The surface that this nanobody covered, on a bacterial protein of the 2OG-Fe(II) oxygenase superfamily, was built mostly from strands and loops. A patch of tyrosines and aliphatic side chains lay beside a loop bearing a histidine and several acidic residues.

Target sequence: MNTIELEDGGTLLFDEAFLTKDLADRYFTELRDNCQWEQKLGIFGHMQPRLIASYGDAGISYRYSGMDYAALPWTAKLLEIKNKIEAVQGEYNYCLLNRYRSGSDSMGWHADDEPEMGNVIGSLSLGATRKFRIRHNETRETKTFLANHGSLIIMAGTMQQFWQHEVPKTKQVVGERINLTFRKILGDTK

Starting nanobody: QVQLVETGGGLVQPGGSLKLSCAASGSIVSFFRMGWYRQAPGKQRELVATMYRSGRTFSEDSVKGRFTISRDNAKNTVYLQMNSLKPEDTAVYYCNANRGGLFYFEYWGQGTQVTVSS

Co-folded model of the target and the binder:
């Protein structure tokens, strides 16, 4: 488990072996088979390049682009995972899961700097290894992590203000990846 | 429900200029990033130029010095000024945006055709 001090006050914790392979395999299978996956469609037929599912505390919803997305109630497995991550760092009431079905599913450069949310983001990776890249907004300094099966990334401090992150596409034949992103939504009805 | 509409494409001779516009249905200051991509027949869509919420811009090497991205926040519009056009710039040009955040949804326009030929 390593914590990296980032330029401009951010921190990134990386634990490449947060879960044992056996436990990670069981969580992967459970979540893959039982989450309420959906692929959001944009106007003009452009599909978002991954599946998503969202879970959280009762009454929690996430507002994005003027729309509210109600969280489903926690499952037993998601509560187990939430508690394990909170034992390391953070307090969370919401989880977005992203499912990358192949190397062509991706997440481009962005930041999670929404003011309605706490600044601690817990990110658990399951399934296929994908690159997780971070880049400073001004200096363009880039760091790459291999987000492998059962690895944990916790982003904190001012990281989302000064750094971006991405999961790039790959032409390599890879299996599915499920990422769990835990965050605290501030307020009861937002 | 974000809508992006590109205009300004057309036929132009080599060495000529075009200015593309991308009008958004809402405030563009809320987007983390807006940019232009292009897709030539039989090829994959490729990035051309990007503008971040901060105003910082980035252009791919193949168009650097010839293409300039800019914005008008009052009009909720992003522009691509294309100068010294070459036949290899022929493509459908797409406006793209994302709001960042946890969902990180990408939004795309329908595209506008740019054809550079004598």
């Amino acid at each position: 488990m390593n914590t990296i001090e980032l330029e401009d006050g951010g921190t990134l914790l990386f634990d490449e072996a947060f879960l044992t392979k056996d436990l990670a395999d069981r969580y992967f299978t459970e979540l893959r088979d039982n989450c309420q996956w959906e692929q959001k469609l944009g106007i003009f037929g452009h599909m978002q390049p991954r599946l998503i599912a969202s879970y959280g505390d009762a009454g929690i919803s996430y507002r994005y682009s003027g729309m509210d997305y109600a969280a489903l109630p926690w499952t037993a497995k998601l509560l187990e995972i939430k508690n394990k991550i909170e034992a390391v760092q953070g307090e969370y009431n919401y989880c977005l899961l992203n499912r990358y079905r192949s190397g062509s599913d991706s997440m481009g450069w962005h930041a999670d700097d929404e003011p309605e949310m706490g600044n601690v983001i817990g990110s658990l990776s399951l399934g296929a290894t994908r690159k997780f890249r971070i880049r400073h907004n001004e200096t363009r300094e880039t760091k790459t992590f291999l987000a492998n099966h059962g690895s944990l990334i916790i982003m904190a401090g001012t990281m989302q203000q000064f750094w971006q992150h991405e999961v790039p596409k790959t032409k390599q034949v890879v299996g599915e990846r499920i990422n769990l992103t835990f965050r605290k939504i501030l307020g009861d009805t937002k | 429900q974000v809508q992006l509409v590109e205009t300004g494409g057309g036929l132009v001779q080599p060495g000529g200029s075009l200015k593309l516009s991308c009008a958004a249905s809402g405030s563009i200051v809320s987007f983390f990033r807006m940019g232009w991509y292009r897709q030539a027949p039989g090829k994959q869509r490729e990035l051309v130029a990007t503008m971040y919420r901060s105003g910082r811009t980035f252009s791919e090497d193949s168009v650097k010095g010839r293409f300039t991205i800019s914005r008008d926040n009052a009009k909720n519009t992003v522009y691509l000024q294309m100068n010294s056009l070459k036949p290899e710039d022929t493509a459908v040009y797409y406006c793209n945006a994302n709001r960042g955040g946890l969902f990180y949804f990408e939004y795309w326009g329908q595209g506008t055709q740019v054809t550079v030929s004598s």

All structures and binding effects described here were inferred by computation, and none was observed in an experiment. Residues are numbered sequentially along each chain, without an antibody numbering scheme.

At the start, the binder's CDR3 made most of the contacts, with L102, F103 and F105 lying against the target's tyrosine-rich patch. CDR1 touched the target's histidine-bearing loop, and CDR2 met charged residues nearby. Each mutant was made from the template, meaning the best design so far, and compared with it.

With F105S, predicted affinity decreased relative to the starting template. The binder's F105, in CDR3, had packed against target K40, Q48, I52 and Y64 and hydrogen-bonded to Y64 through its backbone. The mutant could not be placed reliably, but a small, polar serine probably left that nonpolar surface uncovered.

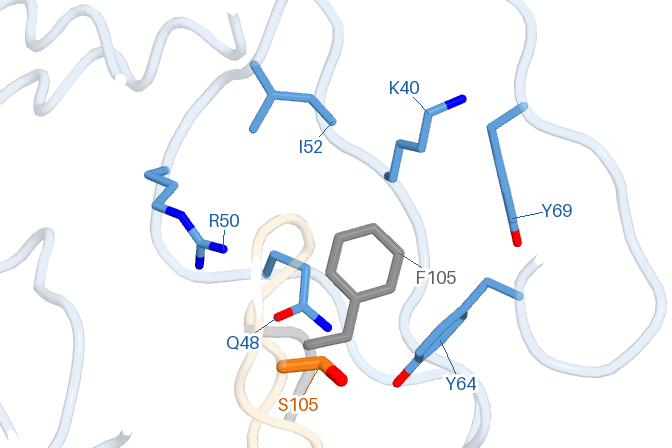
F105S is shown near target K40, Q48, I52 and Y64, with the old side chain gray, the new one orange and target residues blue. The close-ups each come from a single predicted structure, whose polar contacts are dashed; the text goes by what most predictions agree on, which may be fewer bonds.

In silico, the Y104H mutant's affinity improved over the template. This CDR3 tyrosine had packed against target M107, G108 and H110, with hydrogen bonds to R50 and G108. The smaller histidine kept the M107 and H110 contacts, while its backbone bonded to target Y64 instead.

The whole binder shifted as well. Its R33 gained a hydrogen bond to target Q164, and its F32 and Y52 reached target D113 and N137, respectively, while bonds to target R135 and E114 and a contact with I43 were lost. The benefit may have come from this reseating as much as from the histidine itself. Y104H became the template.

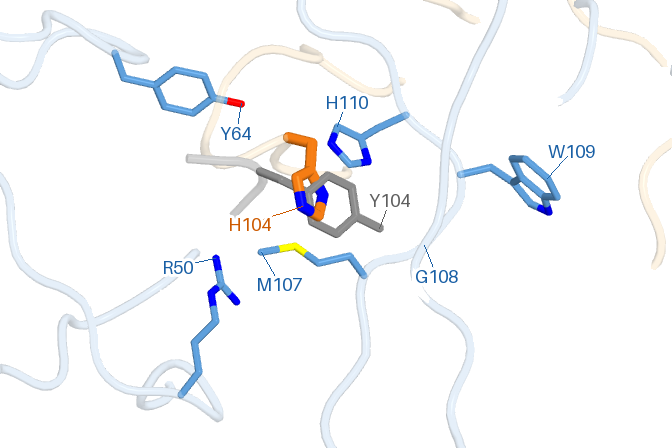
Y104H is shown with target R50, Y64, M107, G108 and H110.

With Y52A+R53N+N98A, the complex was predicted to form far less readily. In CDR2, Y52 had touched target N137 and hydrogen-bonded to Q164, and R53 had formed a salt bridge with target D113. N98, in CDR3, had only grazed the target. No dependable pose emerged. Losing a ring and a charge pair was a plausible cause, though the individual effects could not be separated.

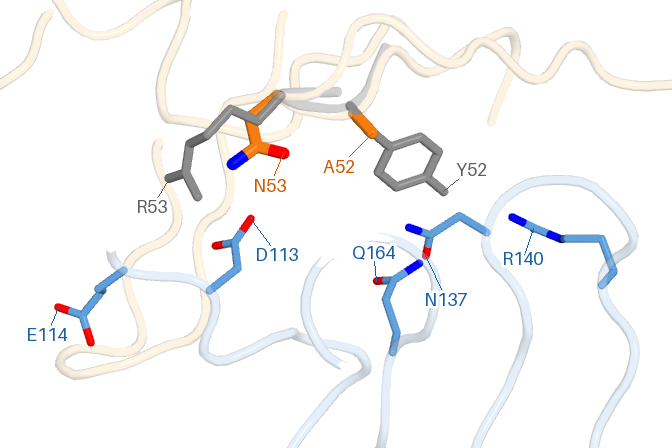
Y52A and R53N are laid onto the template's pose near target D113, N137 and Q164.

Carrying R53Y+G100E+F105V, the modelled complex appeared far less stable than the template, and its geometry was uncertain. The mutations removed the charge facing target D113, added a side chain to a CDR3 glycine whose backbone bonded to target Y64, and shrank the group covering target I43 and Y64. Any of these could have hurt.

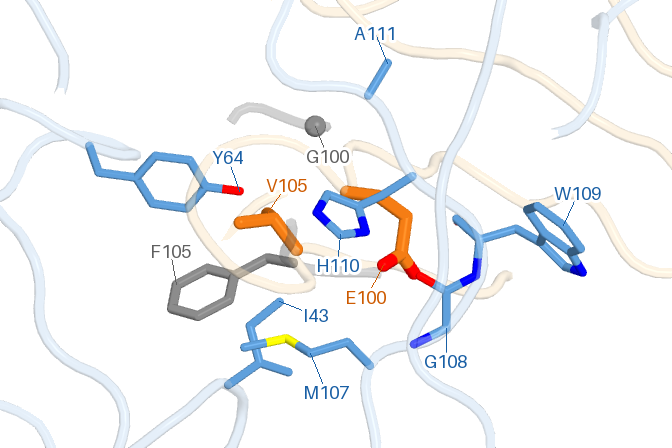
F105V and G100E are laid onto the template's pose near target I43, Y64 and H110.

Predicted affinity fell sharply after F32R+S54T+R99K. In CDR1, F32 had packed against target A111, D113 and Q164. The binder's R99 had rested on target Y64 and S65, and its S54 had scarcely reached F162. An arginine near an aspartate might look attractive, and the other mutations were conservative, yet no trustworthy pose resulted and the earlier contacts did not explain why.

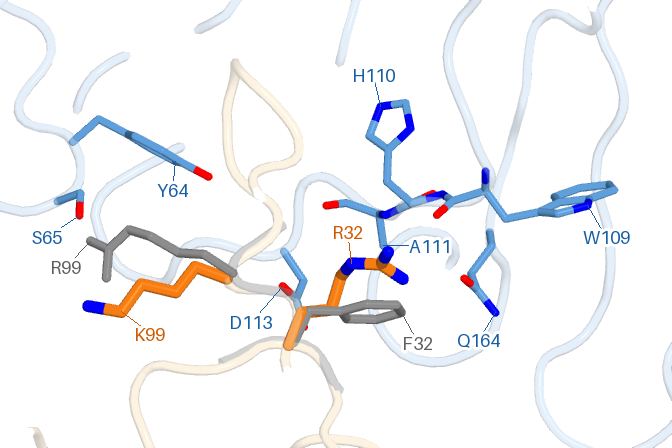
F32R and R99K are laid onto the template's pose near target Y64, S65, A111 and D113.

The computed affinity of G101I+F103W+F105L declined steeply relative to the template, leaving no clear binding mode. All three positions lay in CDR3. G101 had made a backbone-to-backbone hydrogen bond with target A111, F103 had nestled among target I52, Y62, Y64, Y69 and L96, and F105 had covered target I43 and Y64. Enlarging the first two may have crowded a close fit.

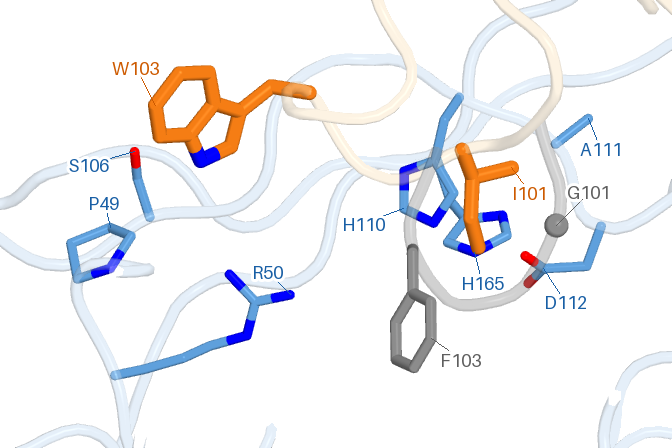
G101I and F103W are laid onto the template's pose near target R50, H110, A111 and D112.

With F32L, the complex was expected to form less readily. The CDR1 leucine packed against target H110 and A111 but lacked the phenylalanine's contacts with D113 and Q164. Elsewhere, binder L102 gained target M117, while Y52 lost its bond to target Q164 and F105 slipped off target I43. Leucine apparently gave up the ring's reach without offering this polar site anything in return.

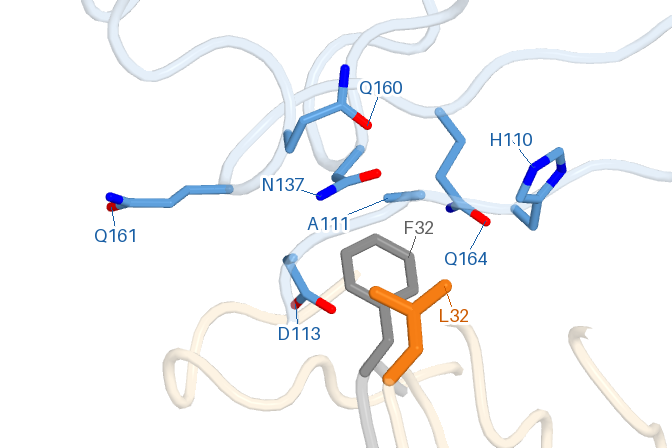
F32L is shown with target H110, A111, D113 and Q164.

Carrying R99Y, the predicted complex appeared much less stable than the template. This CDR3 arginine had packed against target Y64 and S65, as a tyrosine could in principle also do. The mutant had no reliable pose, and the contacts offered no clear reason.

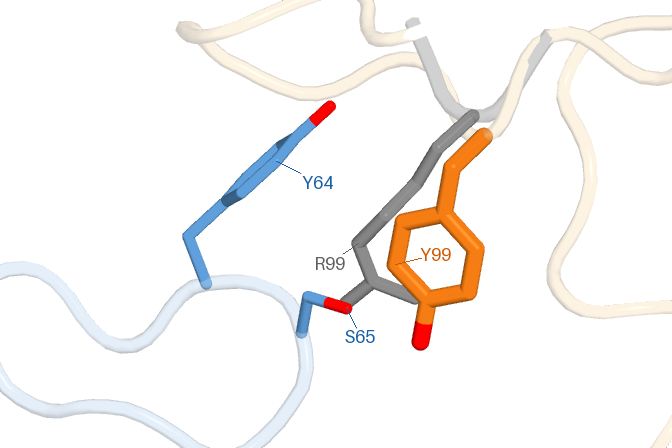
R99Y is laid onto the template's pose beside target Y64 and S65.

Predicted affinity rose greatly following F32S+R99Y+F105L. The binder's S32 traded aromatic packing for a hydrogen bond to target D113, a natural partner for a hydroxyl. Y99 packed against target Y64 and S65, as the arginine had. L105 kept the packing on target I43 and Y64 and the backbone bond to Y64, but no longer touched G42 or S65. In CDR2, Y52 switched its hydrogen bond from target Q164 to R140, and R53 added packing against D113.

R99Y had been very unfavorable alone, so its effect evidently depended on the accompanying mutations, and no single one could be credited. This mutant, which retained H104, became the template.

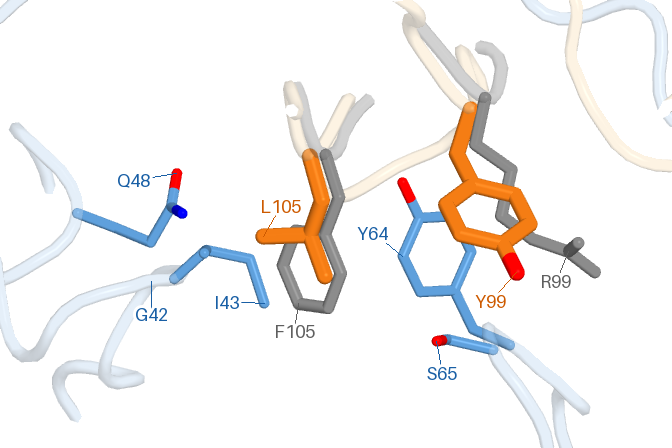
F105L and R99Y are shown with target G42, I43, Y64 and S65.

In silico, the affinity of F58Y+Y99F+G100F dropped far below that of the new template. F58, in CDR2, had packed against target E138 and R140, while binder Y99 and G100 had both engaged target Y64. The mutant could not be positioned with confidence. Two mutations merely added or removed a hydroxyl, making the ring at the former glycine the likeliest, though unproven, culprit.

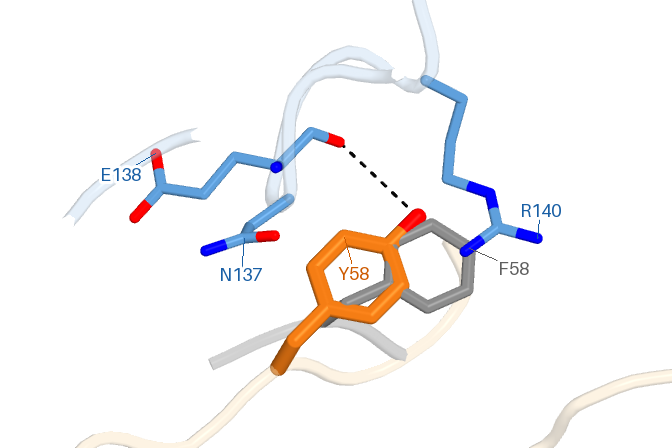
F58Y is shown with target N137, E138 and R140.

With S32H+Y52Q+Y99I, the complex was predicted to form much less readily, and no convincing pose was found. The mutations replaced the binder's hydroxyl partners for target D113 and R140 and the ring lying on target Y64. Histidine and glutamine can also form hydrogen bonds, but perhaps not with the geometry needed here.

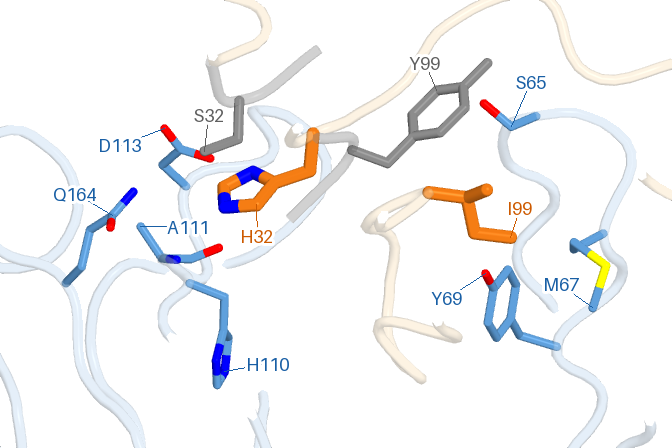
S32H and Y99I are shown near target S65, Y69, A111 and D113.

Carrying R53L, the modelled complex appeared far less stable than the template and had no well-defined pose. This CDR2 arginine had held target D113 through a salt bridge, packing and a hydrogen bond to its backbone. Leucine could supply neither polar interaction. As a lone mutation, it gave the clearest evidence that this acidic spot favored arginine, consistent with the mutants containing R53N and R53Y.

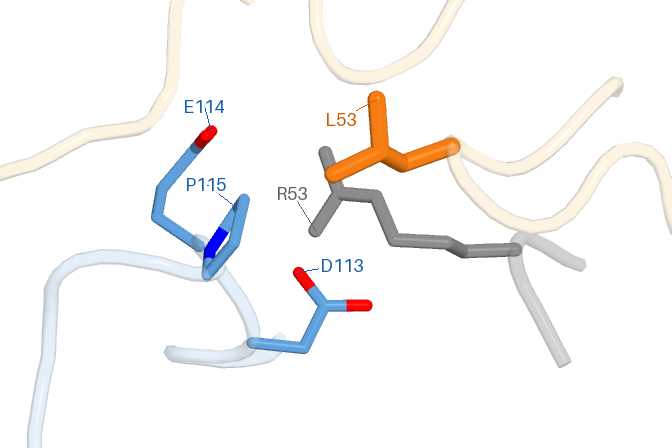
R53L is shown with target D113, E114 and P115.

Predicted affinity decreased markedly after R33E+Y52T+F58Y. R33, in CDR1, had hydrogen-bonded to target Q164 and the backbone of W109, while binder Y52 and F58 had covered target N137, E138 and R140. The new arrangement was unresolved, but glutamate could not replace arginine as a donor, and threonine was probably too short to stand in for tyrosine.

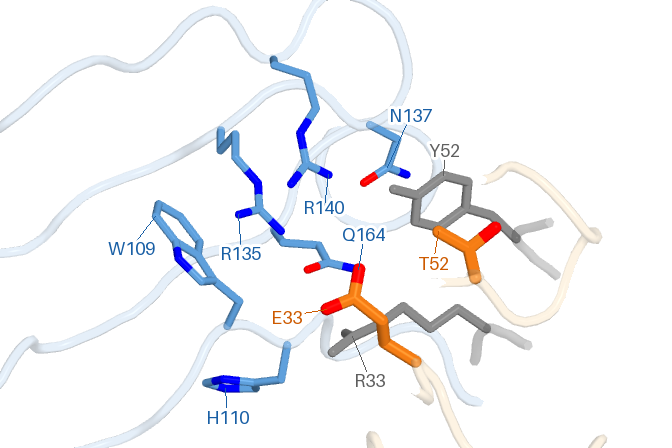
R33E and Y52T are shown near target W109, N137, R140 and Q164.

The computed affinity of S54A+G100Y+G101Y declined greatly relative to the template, again without a credible pose. The binder's S54 had only brushed target Q161 and F162, whereas the CDR3 glycines had made backbone bonds to target Y64 and A111. Every mutant that replaced either glycine had fared badly, suggesting a need for little bulk or an unusual backbone conformation, although neither was changed alone.

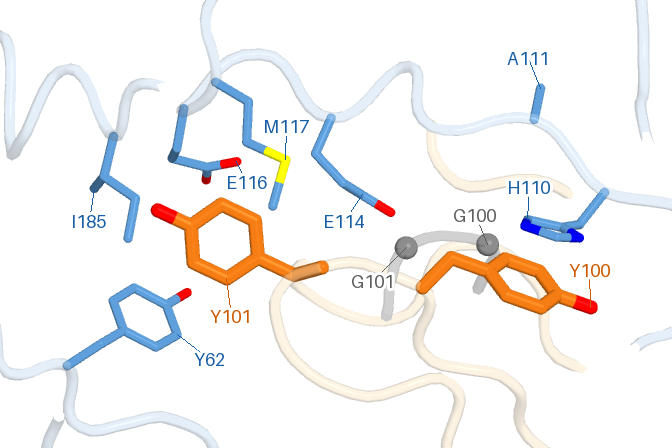
G100Y and G101Y are shown near target Y62, H110, A111 and E114.

With Y52T+F58Y+H104Y, the complex was expected to form far less readily, and its pose was uncertain. The binder's H104 had packed against target M107 and H110, and tyrosine had already proved the less favorable choice there. The mutations in CDR2, opposite target N137, E138 and R140, may also have contributed.

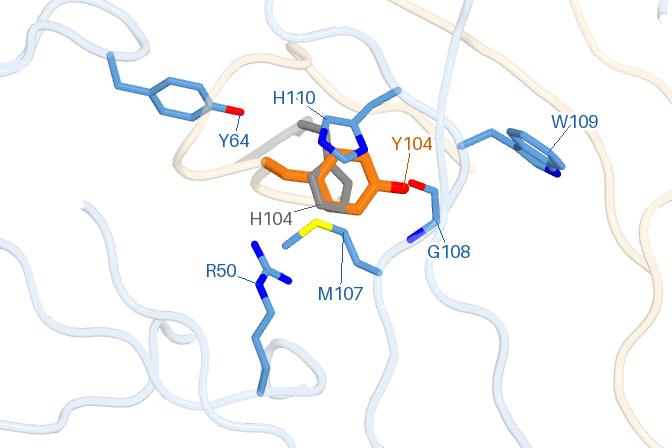
H104Y is shown with target R50, Y64, M107 and H110.

The best design overall was therefore F32S+R99Y+Y104H+F105L. It was predicted to bind far better than the starting nanobody, with moderate confidence in the modelled interface.

Final nanobody: QVQLVETGGGLVQPGGSLKLSCAASGSIVSFSRMGWYRQAPGKQRELVATMYRSGRTFSEDSVKGRFTISRDNAKNTVYLQMNSLKPEDTAVYYCNANYGGLFHLEYWGQGTQVTVSS

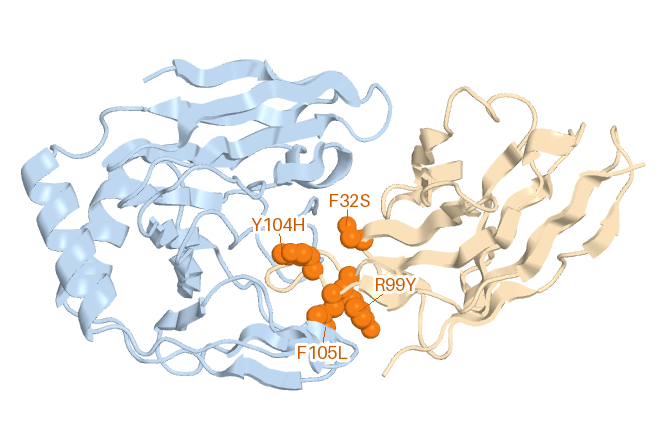
The final complex is shown with the target pale blue, the binder pale orange and the mutated side chains as orange spheres.

Against this target, the predictions favored a CDR3 that bonded to target Y64 and A111 through its backbone and laid nonpolar side chains on the tyrosine-rich patch. In the binder, that meant glycines at 100 and 101, L102 (never varied), F103, histidine at 104 and a sizeable hydrophobe at 105. The target's D113 was best served by binder R53 and S32, with S32, Y99 and L105 supported only as a set. The binder's R33, Y52 and F58 completed the interface around target Q164, N137, E138 and R140, although they were changed only in combinations.

The predictions argued against leucine at binder positions 32 and 53, serine at 105, tyrosine at 99 without its companion mutations and, less directly, bulky replacements for the CDR3 glycines.